# Substitutions in a helical minibinder against LicT

A tyrosine on a loop marks this site on the transcription antiterminator LicT from Dorea, beside helices that mix hydrophobic and charged side chains. The starting design is a 69-residue minibinder that meets the site with two helices.

Target sequence, possibly a single domain of the protein: MHIVSAELGNGSNVDVNKITKLINAVLQIVRIHFKIEFNEKSISYERFLTHLKFFATRVFDNTIYQDSMQEIYKVLIEENEYAYSGVRKIVEYIEKQYSYKLTIDERLYLLIHIKRILDEQSE

Starting binder sequence: NRLEQLIELTRRKIRQNRRRRRAARRRLGALEAAGAPRGEIEKARDRVRHHSDLIEALQLHLGDLEAAQ

This is the structural model for those sequences.
């Protein structure tokens, strides 16, 4: 995967470096935890990466959206324990490293997309 | 049964996010018409995108649930 260091919506090299570092850390957590290599040409990977770029911006801006998905998230973590284990590691890393508590909506998005990436590995 | 309940819950959350996206789009349009600062407009666009991302994810999940019927 190649992340261009520019054009993430601000003019600060420090901000771009922090966003890139966060994204790469999340991608590495998934890769190492699940022992996979991403298919970087897949639509699922492109969607995940695009979401991570915007998610990283919110982490550094402290932009928080109101949670609304608690009901479905509780069901999905029970139904997808393997994918959820990776989501937990991401949540723990981001909270510890950046003092940012992922919202339920953000956790749900991660869970659904990680699950689909993992399912593609089995196909 | 549980699968049918999950399908209905997922459909309800899709409808909820569609309604919230429509409201977010209206706010974005109002901010644009008022000539709001670029940062406010960009945050409003991001809110629309947030709902679009949730709708997409929920639609993928719904497809999986319906295939399991």
């Amino acid at each position: 995967m190649h992340i261009v260091s520019a054009e993430l919506g601000n003019g600060s090299n420090v901000d771009v470096n922090k966003i890139t570092k966060l994204i790469n850390a999340v991608l590495q957590i998934v890769r190492i935890h699940f022992k996979i290599e991403f298919n970087e040409k897949s639509i699922s990977y492109e969607r995940f990466l695009t979401h991570l770029k915007f998610f990283a911006t919110r982490v550094f801006d402290n932009t928080i959206y109101q949670d609304s998905m608690q009901e479905i998230y509780k069901v999905l973590i029970e139904e997808n324990e393997y994918a959820y284990s990776g989501v937990r590691k991401i949540v723990e890393y981001i909270e510890k490293q950046y003092s940012y508590k992922l919202t339920i909506d953000e956790r749900l998005y991660l869970l659904i997309h990680i699950k689909r990436i993992l399912d593609e590995q089995s196909e | 049964n549980r699968l049918e309940q999950l399908i209905e819950l997922t459909r309800r959350k899709i409808r909820q996010n569609r309604r919230r996206r429509r409201a977010a789009r209206r706010r974005l349009g109002a901010l644009e018409a008022a000539g709001a600062p670029r940062g406010e407009i960009e945050k409003a666009r991001d809110r629309v995108r947030h709902h679009s991302d949730l709708i997409e994810a929920l639609q993928l999940h719904l497809g999986d649930l319906e295939a399991a019927q």

All structures and changes in binding described here are computed, and none has been checked by experiment. Each trial modifies the parent, meaning the best design up to that point.

## Trial 1: L54Y+H61I

On the binder's second helix, Leu54 rests against target Asp105 and His61 against target Leu76. With both replaced, predicted affinity falls sharply, and the starting design remains the parent. The model finds no reliable placement for the variant. Tyrosine may be too bulky at position 54, but its effect cannot be separated from that of H61I.

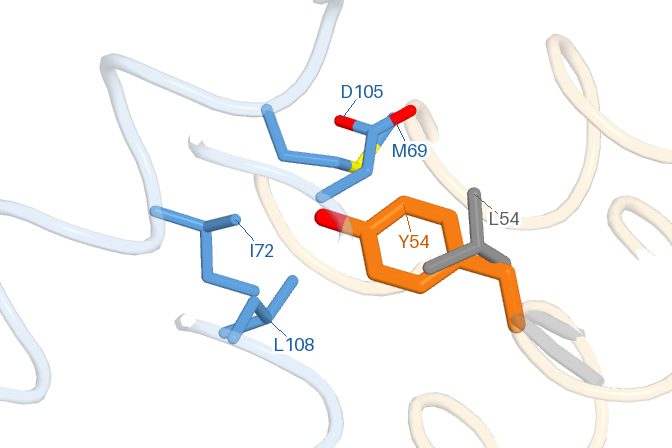
L54Y overlaid on the parent's pose, with the old side chain in gray, the new one in orange, and target Met69, Ile72, Asp105 and Leu108 in blue. Throughout, dashed lines are the polar contacts of just the one model drawn; some don't hold up in repeat predictions, and the text doesn't count them.

## Trial 2: D53Q

Binder Asp53, on the second helix, lies against target Tyr109. Glutamine brings a large predicted gain, and the variant becomes the parent. Gln53 leans on target His51 and hydrogen-bonds to both it and target Arg58. The longer, neutral side chain probably reaches these partners while avoiding the cost of partly burying a charge.

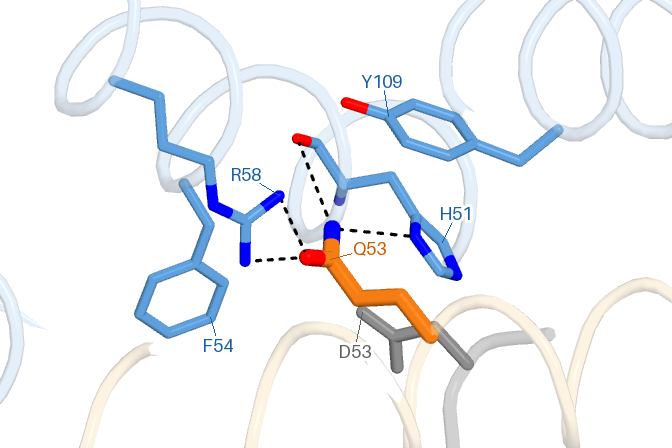
D53Q with target His51, Phe54, Arg58 and Tyr109.

## Trial 3: L6F+R38H+L54I

Leu6, on the binder's first helix, touches target Val75. On the second, Arg38 has no stable partner and Leu54 contacts target Met69 and Asp105. Predicted affinity decreases, so the parent stays. Phe6 adds target Glu79, His38 grazes target Gly11, and Ile54 keeps leucine's neighbors. These contacts do not explain the loss, though a β-branched isoleucine may suit the helix less well.

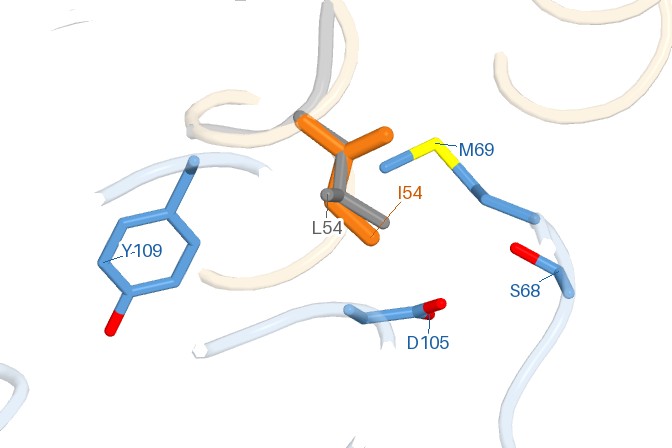
L54I with target Ser68, Met69, Asp105 and Tyr109.

## Trial 4: H50R+L60M

Along the binder's second helix, His50 sits against target Tyr65 and Asp105, and Leu60 against target Arg47 and Arg116. The variant is much less likely to bind, by the model, and is set aside. Arg50 forms a salt bridge with target Glu106 but approaches target Arg58, while Met60 lies on target Ile112, His113 and Arg116. Repulsion from Arg58 is a plausible cause, although the methionine may contribute.

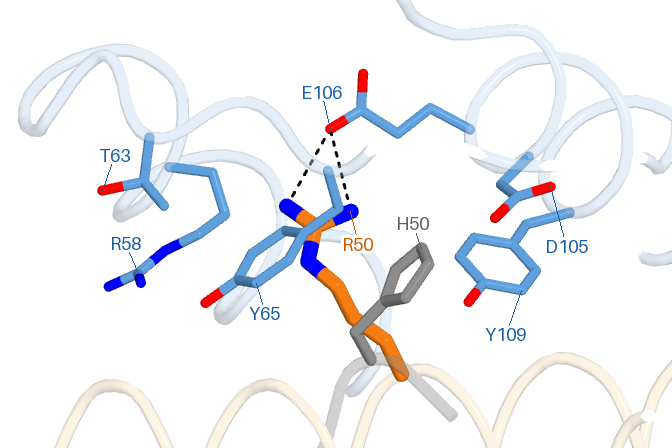
H50R among target Arg58, Tyr65, Asp105, Glu106 and Tyr109.

## Trial 5: L9M+R47W+L54Y

Binder Leu9, on the first helix, covers target Glu71 and Ile72. The binder's own Arg47 touches target Tyr65 and makes a backbone hydrogen bond to it, and Leu54 meets target Met69 and Asp105. A large predicted loss leaves the parent in place. No dependable complex emerges, as in the earlier trial containing L54Y. That points to crowding by tyrosine, without isolating it.

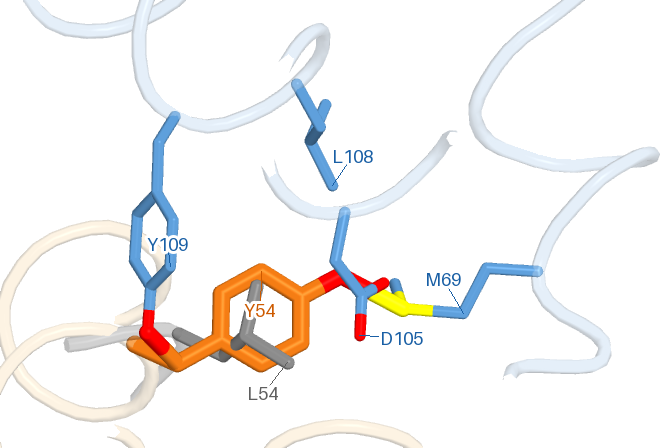
L54Y with target Met69, Asp105, Leu108 and Tyr109.

## Trial 6: L60E

Binder Leu60 lies against target Arg47 and Arg116. With glutamate there, predicted affinity falls steeply, and leucine is retained. Glu60 forms salt bridges with both arginines, while binder Asp64 loses its bridge to target Lys115. The new ion pairs may not repay the cost of stripping water from a carboxylate, whereas leucine can cover the arginines' hydrocarbon stems without that cost.

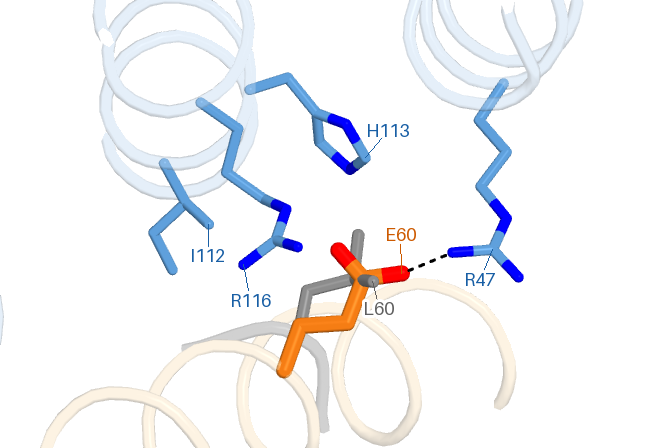
L60E with target Arg47, Ile112, His113 and Arg116.

## Trial 7: K13S+N17A+R47H

On the binder's first helix, Lys13 contacts target Met69 and Asn17 just brushes it. Binder Arg47 lies on target Tyr65. Predicted affinity rises strongly, and all three substitutions enter the parent.

Ser13 now touches target Ile72, and binder Gln16 gains a hydrogen bond to the backbone of target Ser68. Ala17 and His47 keep their predecessors' contacts. A small residue at position 13 may let the helix settle better against the target, but the gain belongs to the set.

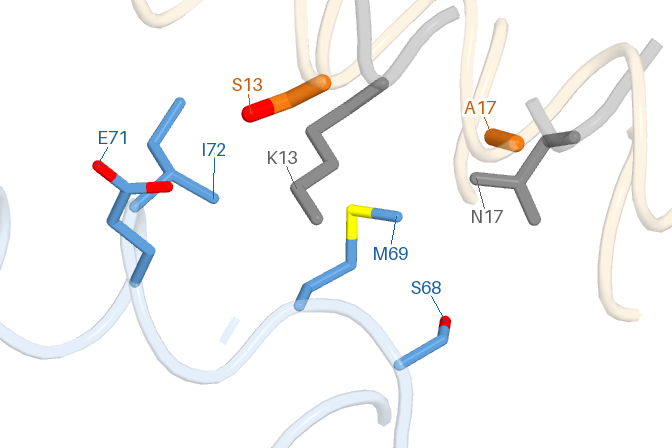
K13S and N17A with target Ser68, Met69, Glu71 and Ile72.

## Trial 8: A17N+Q53M

Binder Ala17 skims target Met69, while Gln53 touches target His51 and hydrogen-bonds to target Arg58. Predicted affinity is essentially unchanged, and the parent stands. Asn17 meets Met69 more fully, and Met53 fits against target Thr50, His51 and Phe54. Added packing may offset the lost hydrogen bonding, suggesting that position 53 accepts more than one long, neutral side chain.

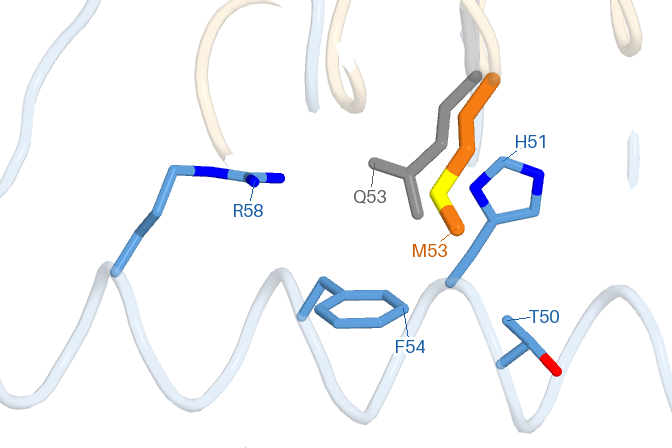
Q53M with target Thr50, His51, Phe54 and Arg58.

## Trial 9: L6K+E56P+A57R

Binder Leu6 contacts target Glu79. On the second helix, Glu56 pairs with target Arg47 and hydrogen-bonds to target His51, and Ala57 nestles against target Tyr109 and Ile112. The predicted loss is large, and nothing is carried forward. The model cannot place this binder with confidence. Proline probably disrupts the helix, and arginine may not fit the space that alanine occupies.

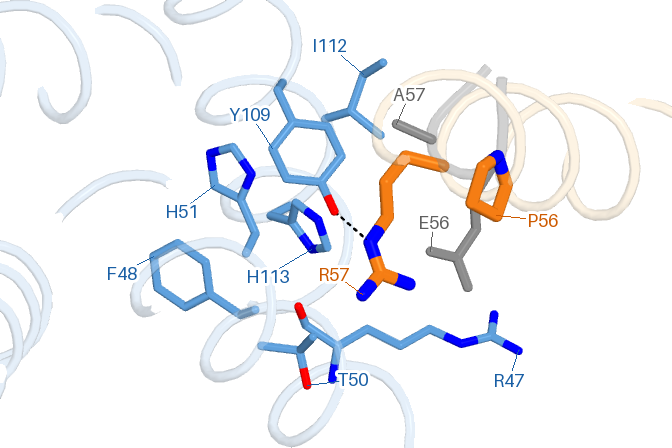
E56P and A57R with target Arg47, His51, Tyr109, Ile112 and His113.

## Trial 10: R20E

Arg20, on the binder's first helix, touches Ser68 in the target's loop. Reversing its charge leaves predicted affinity about level, so arginine stays. Glu20 hydrogen-bonds to the same serine. Charge seems to matter little here, perhaps because the side chain remains largely in water.

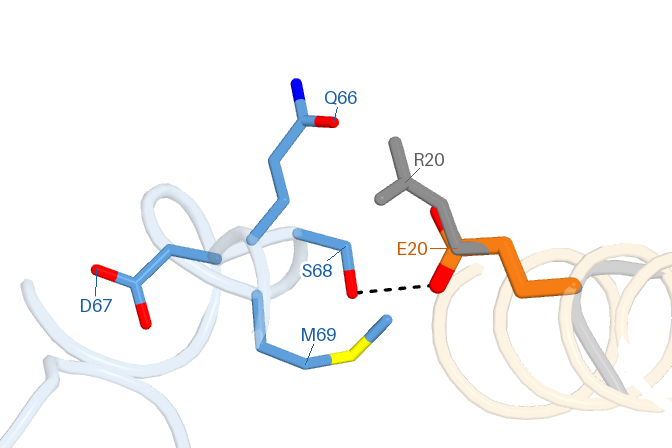
R20E beside target Gln66, Asp67, Ser68 and Met69.

## Trial 11: L9V+Q16S

Binder Leu9 spans target Glu71, Ile72 and Val75, while Gln16 touches target Met69 and bonds to the backbone of target Ser68. By the model, the variant is about as likely to bind as the parent, which is kept. Val9 gives up Val75, and Ser16 loses the hydrogen bond and scarcely reaches Met69. Those contacts may be dispensable, or a new one between binder Leu58 and target Ile72 may compensate.

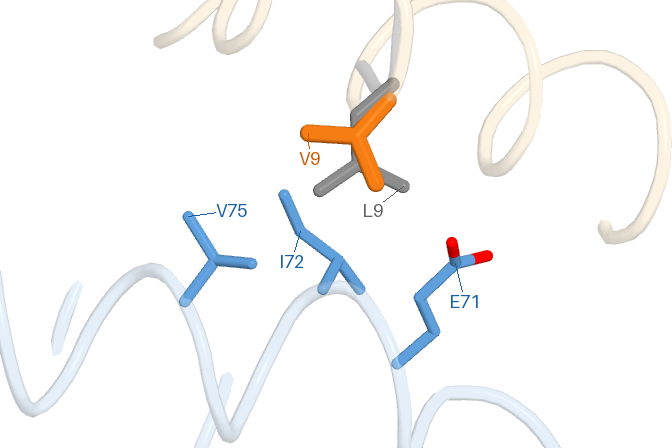
L9V with target Glu71, Ile72 and Val75.

## Trial 12: H47R+R49F+H61F

On the binder's second helix, His47 contacts target Tyr65, Arg49 lies on target Phe54 near target Arg58, and His61 meets target Leu76 and Ile112. Predicted affinity decreases greatly, and the parent is unchanged. All three replacements keep their packing partners, and Phe61 also reaches target Lys115. The contacts offer no clear reason for the loss.

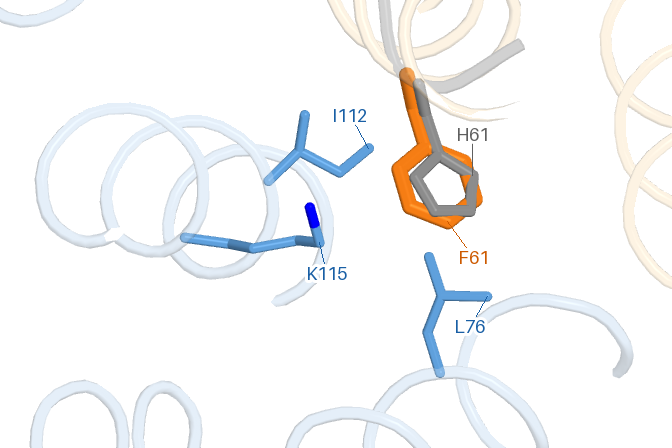
H61F with target Leu76, Ile112 and Lys115.

## Trial 13: L9W+H47F+L60D

Binder Leu9 covers target Glu71, Ile72 and Val75, His47 touches target Tyr65, and Leu60 lies on target Arg47 and Arg116. Predicted affinity falls, and the substitutions are dropped. Trp9 retains only Val75, Phe47 keeps Tyr65, and Asp60 forms salt bridges with both arginines. Binder Thr10 also loses target Ile72. An acid at position 60 again seems a poor exchange for leucine, though reduced first-helix packing could share the blame.

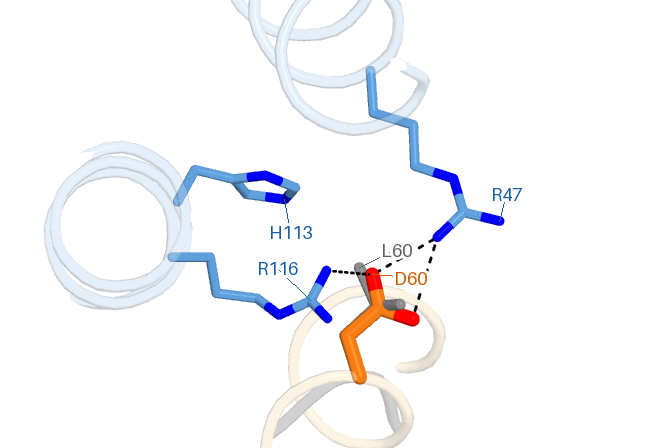
L60D with target Arg47, His113 and Arg116.

## Trial 14: H50R+L60P

Binder His50 rests on target Tyr65, and Leu60 contacts target Arg47 and Arg116, with a backbone hydrogen bond to the latter. The pair produces a large predicted loss and is discarded. Arg50 again bridges to target Glu106 while nearing target Arg58, and Pro60 hardly reaches leucine's former partners. Charge repulsion, lost packing and a distorted helix are all plausible contributors.

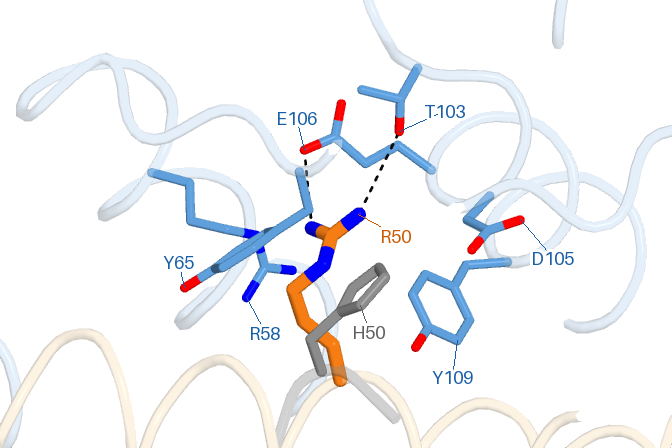
H50R with target Arg58, Tyr65, Thr103, Glu106 and Tyr109.

## Trial 15: R20M

Methionine replaces binder Arg20, which lies against target Ser68. Predicted affinity holds roughly steady, and the parent remains. Met20 keeps the serine contact. Together with R20E, this suggests that position 20 in this parent tolerates a flexible side chain whether positive, negative or neutral.

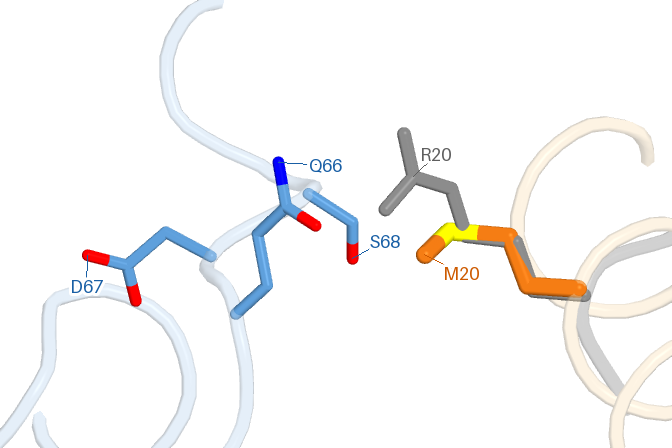
R20M beside target Gln66, Asp67 and Ser68.

## Trial 16: H50F+H51L

Binder His50 touches target Tyr65, while its neighbor, binder His51, has no consistent target contact. Predicted affinity increases, and the variant becomes the parent.

Phe50 contacts target His51, Arg58, Asp105 and Glu106, whereas Leu51 only grazes target Asp67. Binder Gln53 gains target Tyr109 but loses its hydrogen bond to Arg58, and binder Leu54 gains target Leu108. An uncharged ring probably fills the space among these opposing charges without the repulsion that arginine meets. Leu51 could also help by stabilizing the helix, so neither substitution takes sole credit.

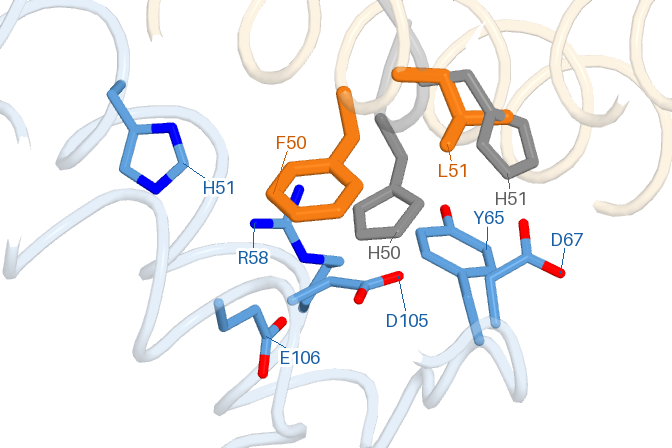
H50F and H51L with target His51, Arg58, Tyr65, Asp67, Asp105 and Glu106.

## Trial 17: S13Y+R20Y

Binder Ser13 touches target Ile72, and Arg20 in this parent forms a salt bridge with target Asp67. The model makes the variant less likely to bind, and it is not adopted. Tyr13 contacts target Met69, Glu71 and Ile72 and hydrogen-bonds to Glu71. Tyr20 gives up the bridge and merely skims target Ser68 and Met69. Bulk at position 13 may hinder the helix's fit despite the added contacts, or the lost bridge may matter.

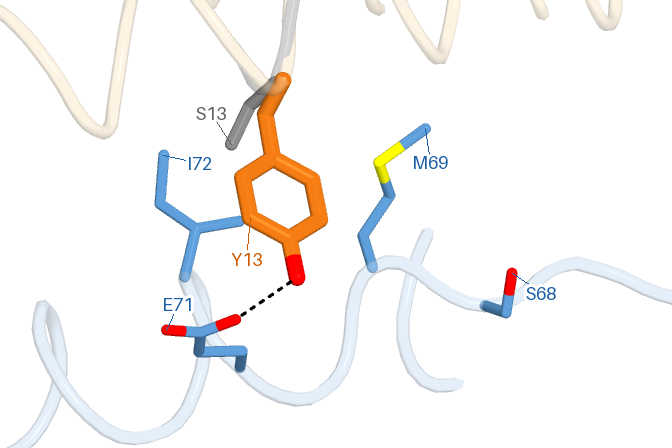
S13Y with target Ser68, Met69, Glu71 and Ile72.

## Trial 18: T10V+L54F

Thr10, on the binder's first helix, meets target Ile72, and Leu54 sits among target Met69, Asp105, Leu108 and Tyr109. The result is a predicted loss, so the parent is retained. Val10 makes only faint contact with Ile72, while Phe54 keeps leucine's partners. The ring may fit that space less comfortably, though looser packing at position 10 is another explanation.

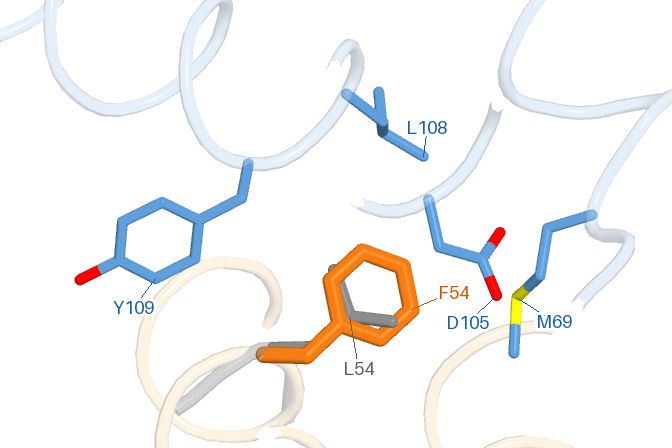
L54F with target Met69, Asp105, Leu108 and Tyr109.

## The resulting design

The best design comes from trial 16 and carries K13S+N17A+R47H+H50F+H51L+D53Q. Its predicted affinity is far above that of the starting design, and its interface is modeled with confidence.

Final binder sequence: NRLEQLIELTRRSIRQARRRRRAARRRLGALEAAGAPRGEIEKARDHVRFLSQLIEALQLHLGDLEAAQ

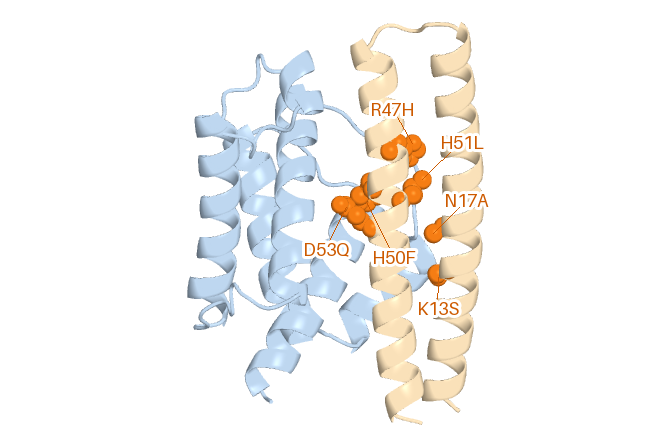
The whole final complex, with the target in pale blue, the binder in pale orange, and side chains that differ from the start as orange spheres.

## What LicT wants from a binder

The predictions favor uncharged side chains along the middle of the binder's second helix. The clearest evidence is at position 53, where glutamine facing target His51 does far better than aspartate and methionine appears tolerated. The favored design has phenylalanine at 50 between target Arg58 and Glu106, leucine at 54 against target Met69 and Leu108, and alanine at 57 against target Tyr109 and Ile112, although these choices rest on combined substitutions. Leucine at 60 covers target Arg47 and Arg116. Around this core, binder His47 meets target Tyr65, His61 meets target Leu76 and Ile112, and binder Asp46, Glu56 and Asp64 pair with target Arg58, Arg47 and Arg116, respectively.

On the first helix, the predictions favor keeping target Ile72 covered by modest side chains at positions 9 and 10 and a small one at 13. Position 20 appears more permissive.

The model disfavors an acid at position 60, even though it forms salt bridges there. Arginine at 50, aromatic or β-branched residues at 54, replacements of His61 and prolines in the second helix are also best avoided, with less certainty: each appears only in variants with predicted losses, but always alongside other substitutions.